Interviewer: The target is a DUF2612 domain-containing protein from Alphaproteobacteria.

Target sequence: MAGGDRNSSAGGRDGTAKWVGAPIIPGDWFDILPDEASEILTILGEYLRSAELPAFLAQAQLQGMRALELDAYPDWLLIECQAQINSESVVLFNYMFGPTGAILLDGRADALHAFNRLAGINIVGPQAAGECLSFSCGSVRSGLGRFEIIGSIADLYFSQGTTRLQKTAVRRQLKPLRQVQTDESGIVFQTTVRYGTSLFHSLFRVPPAGHVEMLEDHEIEFEATLETELFEGPFRIPAARPL

Starting minibinder sequence: MSEKEEEKRKKRINAQVAIYKAMRKYFKRMEEEGEEPDEEEMKKKKKEILEAIDDDDSSNEEIRELLFDFMKKFGYPDEDEFNERKASVKKAIK

Folding the sequences together gives this model.
Amino acid sequence: MAGGDRNSSAGGRDGTAKWVGAPIIPGDWFDILPDEASEILTILGEYLRSAELPAFLAQAQLQGMRALELDAYPDWLLIECQAQINSESVVLFNYMFGPTGAILLDGRADALHAFNRLAGINIVGPQAAGECLSFSCGSVRSGLGRFEIIGSIADLYFSQGTTRLQKTAVRRQLKPLRQVQTDESGIVFQTTVRYGTSLFHSLFRVPPAGHVEMLEDHEIEFEATLETELFEGPFRIPAARPL
Amino acid sequence: MSEKEEEKRKKRINAQVAIYKAMRKYFKRMEEEGEEPDEEEMKKKKKEILEAIDDDDSSNEEIRELLFDFMKKFGYPDEDEFNERKASVKKAIK
């Protein structure tokens, strides 16, 4: 059961952002109120000192900030920000906030592996492992975008004109995330992965150190077109225009 | 004074993480219980913690005690859960 969208507005408070897209991964996200978001952005700018990111923060109009707790990273918060960078462009970006500071998520796999080593991660149990898998896939991207763990048809965004029969046919092929094996090397999951416009049935191993391994990868055939996200550096632009 | 400022920034980030995790637990519990959260007291205590981090005369023990008090009062009334989060803060703010 996907819980993230149900609670994306759980805060329901003054200053809740109007988000242009779903969070980078599913989960029980909560909005950070504007006064607190400004404090966090100030700290982030002072800490990172990246020429691109600090300059972006000084000129961008922050529209919202939300956070997610992950059992796999108990000392960290996954932060997502939405910012307007010009009159027509709204972007999402993410960073980890924790013991060694703030780490911008830029889509590179080797940076994620370095982060897991830095965090001293030791994944125990299927819930933490499943979160790590979802986070790792959602945070890493290549030429066609990132790797999304698909739990239900609601996680997919179809192009306009896709029929109900086409959507039903895709839904019938989905294999939601399920643990299928556990051994000393880690926990093995079966799932459906979206990569660009393609869907795959995949097996992944999540070892205690958190460096997720794809064991098997079988593309599934279907008659429908999926909308994709756009990326510019660390920035994510959701697949569909918001209302 | 980049090393000393860097250490303060790391303490501040760690405190912010612990504070927001506790705040989320607090707001969720208040909603479930049908009670109004005491946001004024919570914000006052948060400010006190962050000011202590910026104060060169404050010890790490003092900062941890303020943070533990905040966490227990707002976030983790269950002793077992509090003790788990307490250990994390101790590692981050030695």

Designer: Every structure and binding effect here, however believable, is computed rather than measured.

Interviewer: The first mutant has tyrosine in place of Ser88, which sits on the binder's fourth helix and hydrogen-bonds to the target's Asp75. Is it a weaker or stronger partner?

Designer: Apparently neither, by prediction, so the starting design remains our template, the best design so far. The tyrosine can't be placed reliably, so what replaces the serine's bond is unclear.

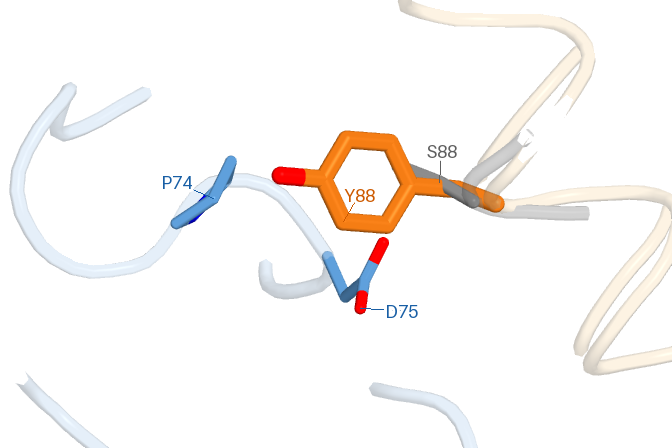
Tyrosine in place of Ser88 near Pro74 and Asp75, with the old side chain gray, the new one orange and target residues blue. In every panel, a dashed line is a polar contact in that particular model; some don't hold up in repeat predictions, and the text doesn't count them.

Interviewer: Take asparagine in place of Arg24, on the first helix. The arginine forms salt bridges with the target's Asp28 and Glu69, bonds to Asp28's backbone and rests against Asp28 and Phe30. Improvement or regression?

Designer: A predicted improvement, and it becomes the template. Asn24 keeps only the Phe30 contact, while the binder's Arg85 leaves the target's Pro74 backbone and pairs with Glu69. Perhaps the shorter side chain frees that glutamate for a better-placed partner.

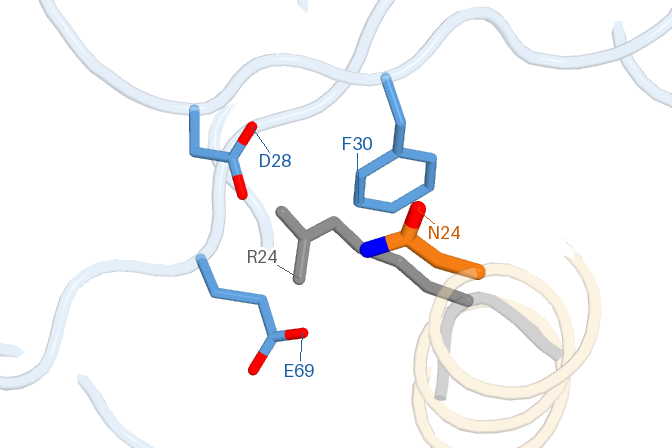
Asparagine in place of Arg24, with the target's Asp28, Phe30 and Glu69.

Interviewer: Val17, on the same helix, nestles against the target's Leu77 and Phe97. I'm worried alanine in its place might wreck binding. Should I be?

Designer: Yes, binding is predicted to worsen, so valine stays. The alanine's position is uncertain, but a lone methyl group probably leaves that hydrophobic patch underfilled.

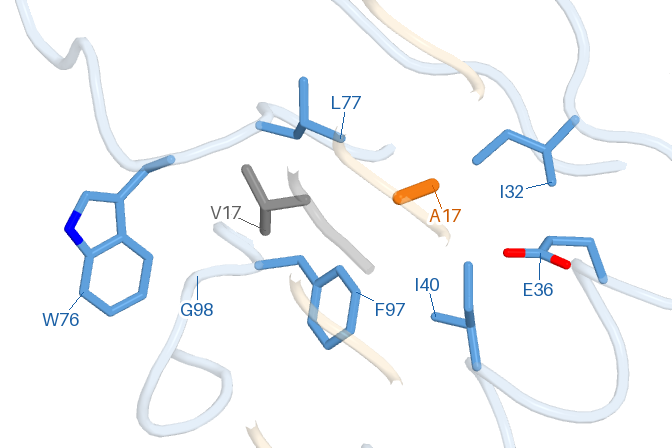
Alanine in place of Val17, with target residues including Trp76, Leu77 and Phe97.

Interviewer: Nearby, the binder's Asn14 lies against the target's Pro99 and hydrogen-bonds to its backbone. Does methionine in place of Asn14 enhance binding?

Designer: No, it reduces predicted binding, and we keep asparagine. Methionine touches Pro99 and Asp75 but can't donate that hydrogen bond, which likely explains the loss. The binder's Arg9 also loses some contact with the target's Glu46.

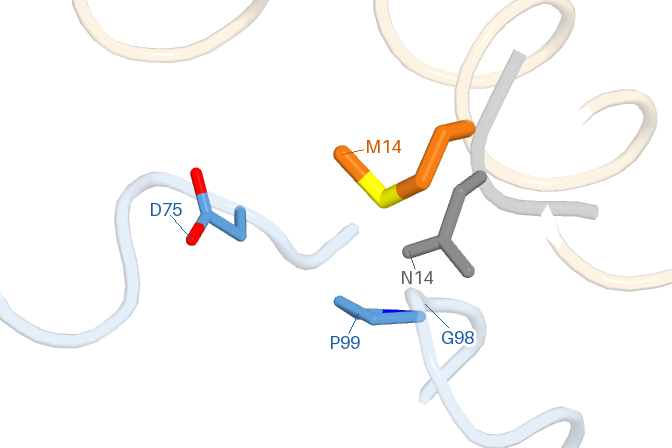
Methionine in place of Asn14, with the target's Asp75, Gly98 and Pro99.

Interviewer: Now two first-helix mutations together: alanine in place of Lys10, which grazes the target's Tyr47 and Pro99, and tyrosine in place of Lys28, which forms a salt bridge with the target's Asp28. Weaker or stronger?

Designer: Weaker, the prediction suggests, so neither is kept. Ala10 only brushes Pro99 and Tyr28 finds no lasting partner, though the binder's Lys46 gains a salt bridge with the target's Glu39. The lost charge pair with Asp28 is a plausible cause, but the mutations can't be separated here.

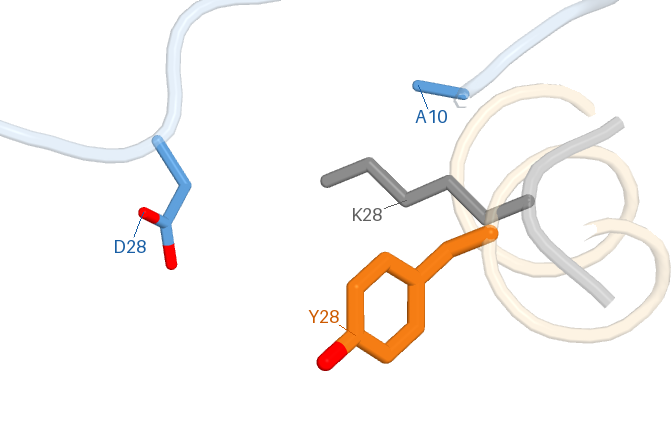
Tyrosine in place of Lys28, with the target's Ala10 and Asp28.

Interviewer: What about leucine in place of Gln16, with arginine in place of Lys91? The glutamine skims the target's Glu39, Ile43 and Phe97, and the lysine, on the fourth helix, pairs with Asp75. Improvement or regression?

Designer: A large predicted improvement, and both enter the template. Arg91 keeps the salt bridge, and Leu16 lightly touches Ile40, Ile43 and Phe97. The binder's Tyr20 picks up the target's Ile32, while Lys46 loses some contact with Glu36. Leucine may suit those nonpolar neighbors, but such small shifts don't explain so large a gain, and neither mutation can take sole credit.

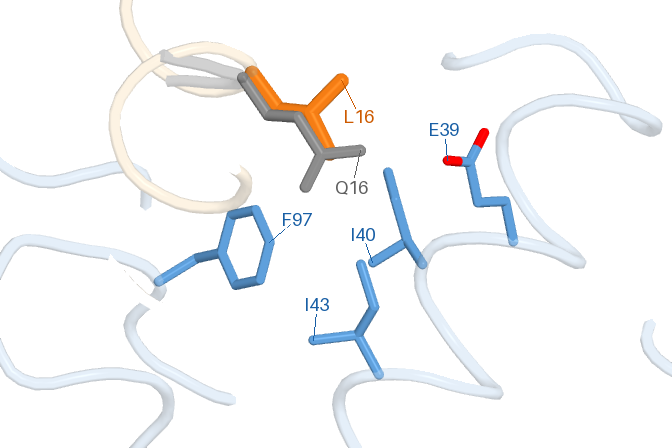
Leucine in place of Gln16, with the target's Glu39, Ile40, Ile43 and Phe97.

Interviewer: The next mutant restores arginine in place of Asn24, which touches the target's Phe30. It also has asparagine in place of Glu65, a third-helix residue with no stable target contact. Should I worry about binding?

Designer: Yes, it is expected to weaken, so the template stands. Arg24 regains its bonds to Asp28 and Glu69, Asn65 stays out of contact, and the binder's Tyr20 loses Ile32. The second mutation clouds the cause, but this fits the earlier preference for asparagine at 24. Extra salt bridges don't guarantee a better design.

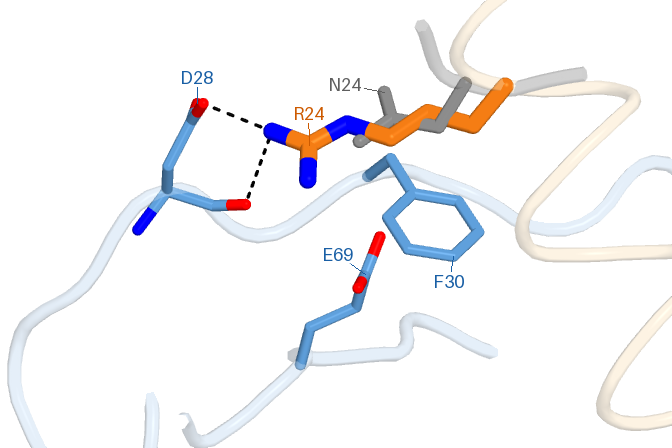
Arginine in place of Asn24, with the target's Asp28, Phe30 and Glu69.

Interviewer: The binder's Arg9 pairs with the target's Glu46 and leans on Ile43 and Tyr47. Its Tyr20 sits among Phe30, Ile32, Glu36, Ile40 and Leu77. Does isoleucine in place of Arg9, with arginine in place of Tyr20, enhance binding?

Designer: No, predicted binding falls sharply, and both are dropped. Ile9 touches only Tyr47. Arg20 pairs with Glu36 and keeps Phe30 and Leu77, but loses both isoleucines. Breaking the Glu46 salt bridge and pushing a charge into a greasy pocket could each contribute.

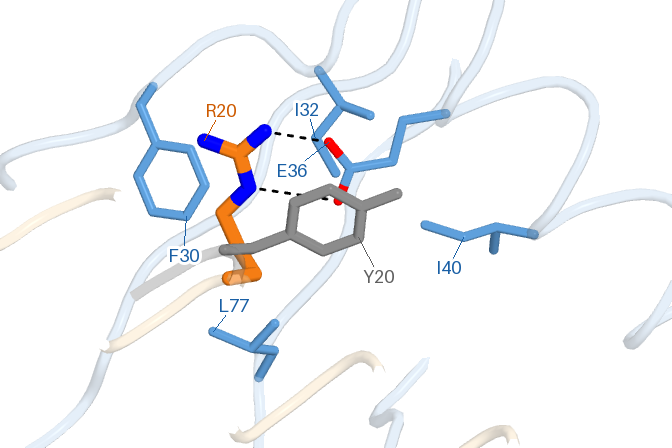
Arginine in place of Tyr20, with the target's Phe30, Ile32, Glu36, Ile40 and Leu77.

Interviewer: Consider tyrosine in place of Lys10, with leucine in place of Ile13. The lysine brushes the target's Tyr47, Pro99 and Thr100, while the isoleucine fits against Ile43, Tyr47, Phe97, Gly98 and Gly101. Weaker or stronger?

Designer: Apparently neither in the prediction, so the template is unchanged. Tyr10 rests on Pro99, and Leu13 keeps Ile43, Tyr47 and Phe97 while trading the glycines for Pro99 and Thr100. The binder's Arg9 loses its salt bridge and Lys21 its bond to the target's Trp76, so gains and losses may cancel.

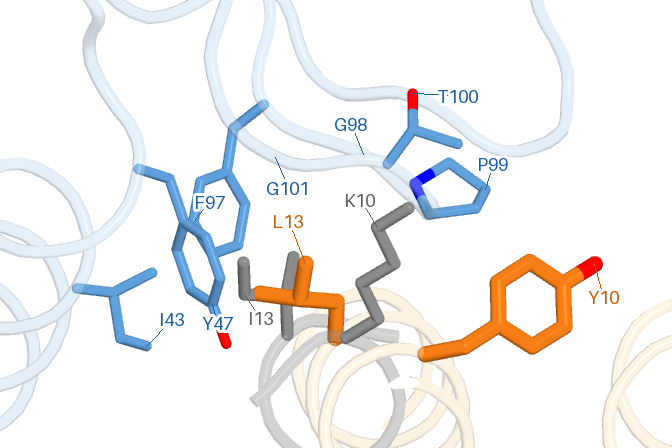
Leucine in place of Ile13 and tyrosine in place of Lys10, with target residues including Ile43, Tyr47, Phe97 and Pro99.

Interviewer: Back to the pocket formed by the target's Phe30, Ile32, Glu36, Ile40 and Leu77. Is leucine in place of Tyr20 an improvement or a regression?

Designer: An improvement in computed binding, making this the template. Leu20 retains all those neighbors except Ile40. The binder's Phe27 shifts from the target's Arg13 to Leu33, and Lys46 settles against Glu36 again. A smaller, wholly nonpolar side chain may let the helix seat more comfortably.

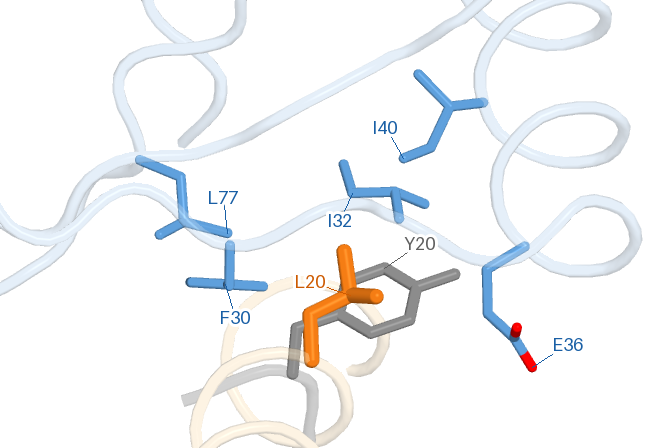
Leucine in place of Tyr20, with the target's Phe30, Ile32, Glu36, Ile40 and Leu77.

Interviewer: I'm worried arginine in place of Lys28 might spoil binding, given the lysine's salt bridge to the target's Asp28. Should I be?

Designer: No, predicted binding seems unaffected, and lysine stays. Arginine preserves the bridge and adds a hydrogen bond to the backbone of the target's Trp29. Either positive side chain appears to serve.

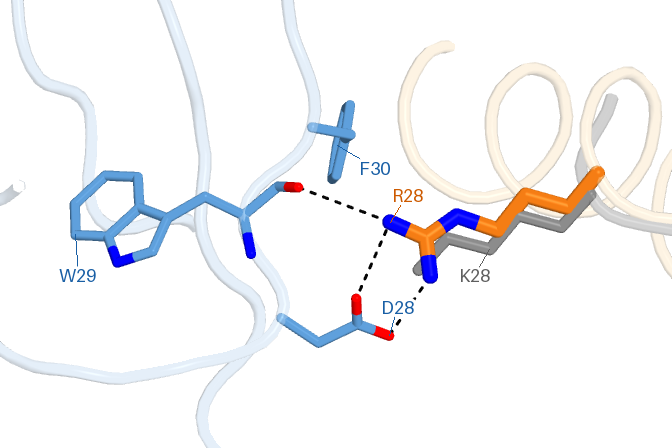
Arginine in place of Lys28, with the target's Asp28, Trp29 and Phe30.

Interviewer: Lys21, on the first helix, lies along the target's Glu69 and Leu77 and hydrogen-bonds to the backbones of Pro74 and Trp76. Does alanine in its place enhance binding?

Designer: No, it greatly reduces predicted binding, so we keep lysine. The binder shifts its pose, leaving Ala21 in faint contact with different target residues, Glu39, Ile43 and Phe97. The lysine probably anchors the helix by reaching backbone carbonyls with its charged tip, which alanine can't do.

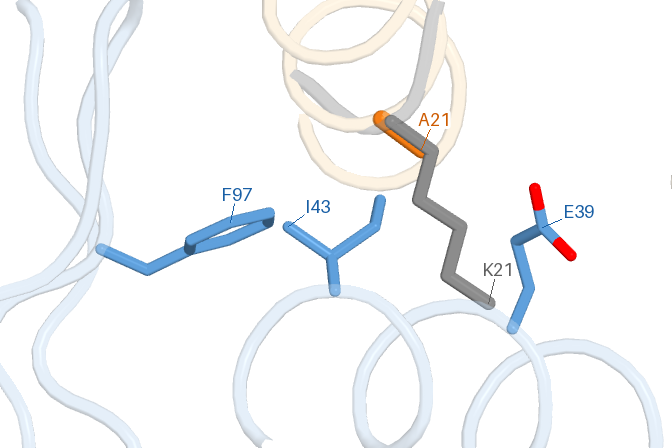
Alanine in place of Lys21, with the old binder laid onto the new pose and the target's Glu39, Ile43 and Phe97.

Interviewer: On the second helix, Leu50 only grazes the target's Glu39. Does asparagine in its place make a weaker or stronger partner?

Designer: Neither, the prediction suggests, and it isn't adopted. Asn50 grazes the same glutamate, while the binder's Leu16 moves against Ile40 and Phe97. Position 50 is probably too peripheral to matter much.

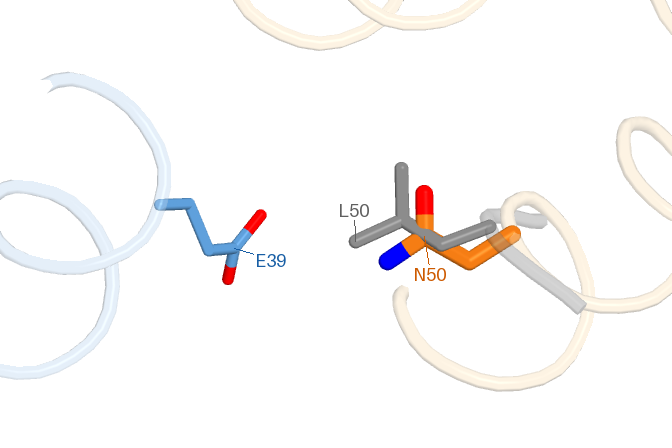
Asparagine in place of Leu50, with the target's Glu39.

Interviewer: Lys46, also on that helix, rests on the target's Glu36 and forms a salt bridge with it. Is tyrosine in its place an improvement or a regression?

Designer: Neither; it is predicted to perform on par, so lysine stays. Tyrosine lies against Glu36 and hydrogen-bonds to it, while the binder's Lys43 pairs with the target's Asp35. Those contacts may offset the lost bridge.

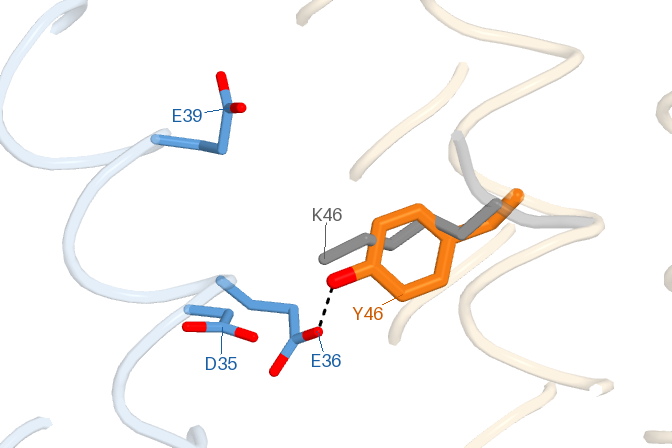
Tyrosine in place of Lys46, with the target's Asp35, Glu36 and Glu39.

Interviewer: In this template, Lys10 just brushes the target's Pro99. Should I worry about isoleucine in its place?

Designer: No, it seems to leave computed binding alone, and the template holds. Ile10 skims Tyr47, Pro99, Thr100 and Gly101, and the binder's Asn14 gains a bond to the target's Gly98 backbone. Position 10 likely sits on the rim, where light contacts add little.

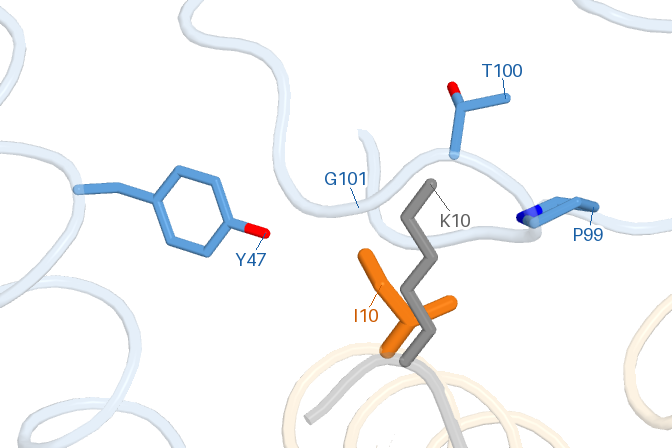
Isoleucine in place of Lys10, with the target's Tyr47, Pro99, Thr100 and Gly101.

Interviewer: The binder's Leu16 now rests against the target's Glu39. Does histidine in its place enhance binding?

Designer: No, predicted binding is essentially unaltered, so leucine remains. Histidine touches both Glu39 and Ile43. Lying between acidic and nonpolar neighbors, this position seems not to need leucine specifically.

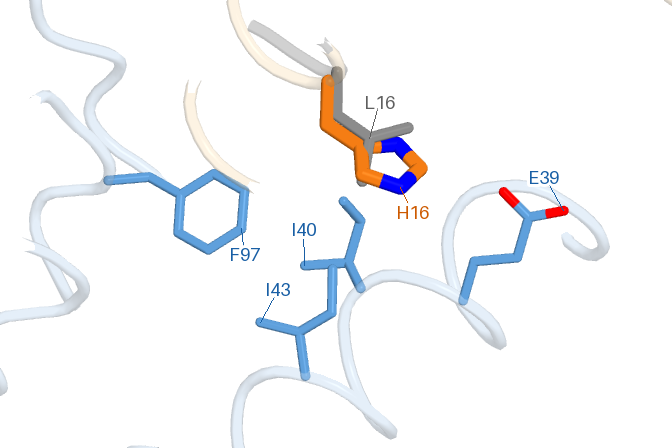
Histidine in place of Leu16, with the target's Glu39, Ile40, Ile43 and Phe97.

Interviewer: Which design comes out best overall?

Designer: The one carrying Leu16, Leu20, Asn24 and Arg91. It is predicted to bind far better than the start, with a confidently modelled interface.

Final sequence: MSEKEEEKRKKRINALVAILKAMNKYFKRMEEEGEEPDEEEMKKKKKEILEAIDDDDSSNEEIRELLFDFMKKFGYPDEDEFNERKASVKRAIK

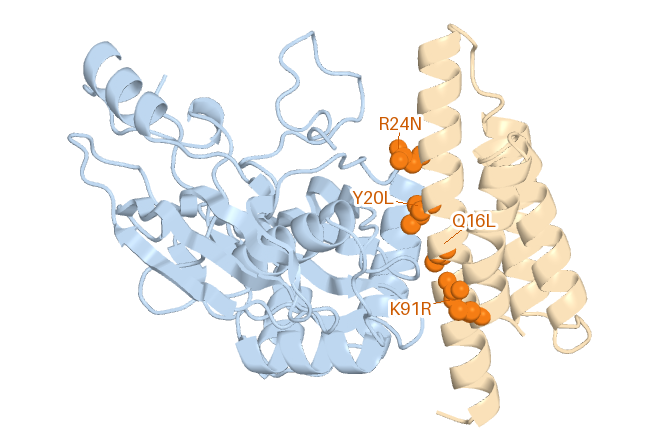
The final complex, with the target pale blue, the binder pale orange and side chains that differ from the start as orange spheres.

Interviewer: So what does this target want from a binder?

Designer: The predictions favor a first helix with an aliphatic core: Ile13 against the target's Ile43 and Phe97, Val17 against Leu77 and Phe97, and Leu20 among Phe30, Ile32 and Leu77. They also favor side chains that bond to the target's loop backbones, Asn14 near Pro99 and especially Lys21 at Pro74 and Trp76. At 24, compact asparagine beats arginine.

Around that core, positive binder residues meet target acids: Arg9 with Glu46, Lys28 with Asp28, Lys46 with Glu36, Arg85 with Glu69 and Arg91 with Asp75. Leu16 and Arg91 are favored as a pair, though histidine also serves at 16. Binder positions 10, 46, 50 and 88 look tolerant.

The predictions argue against alanine at 17 or 21 and methionine at 14. Less certainly, since these mutations came in pairs, they argue against adding a charge at 20 or removing one at 9 or 28.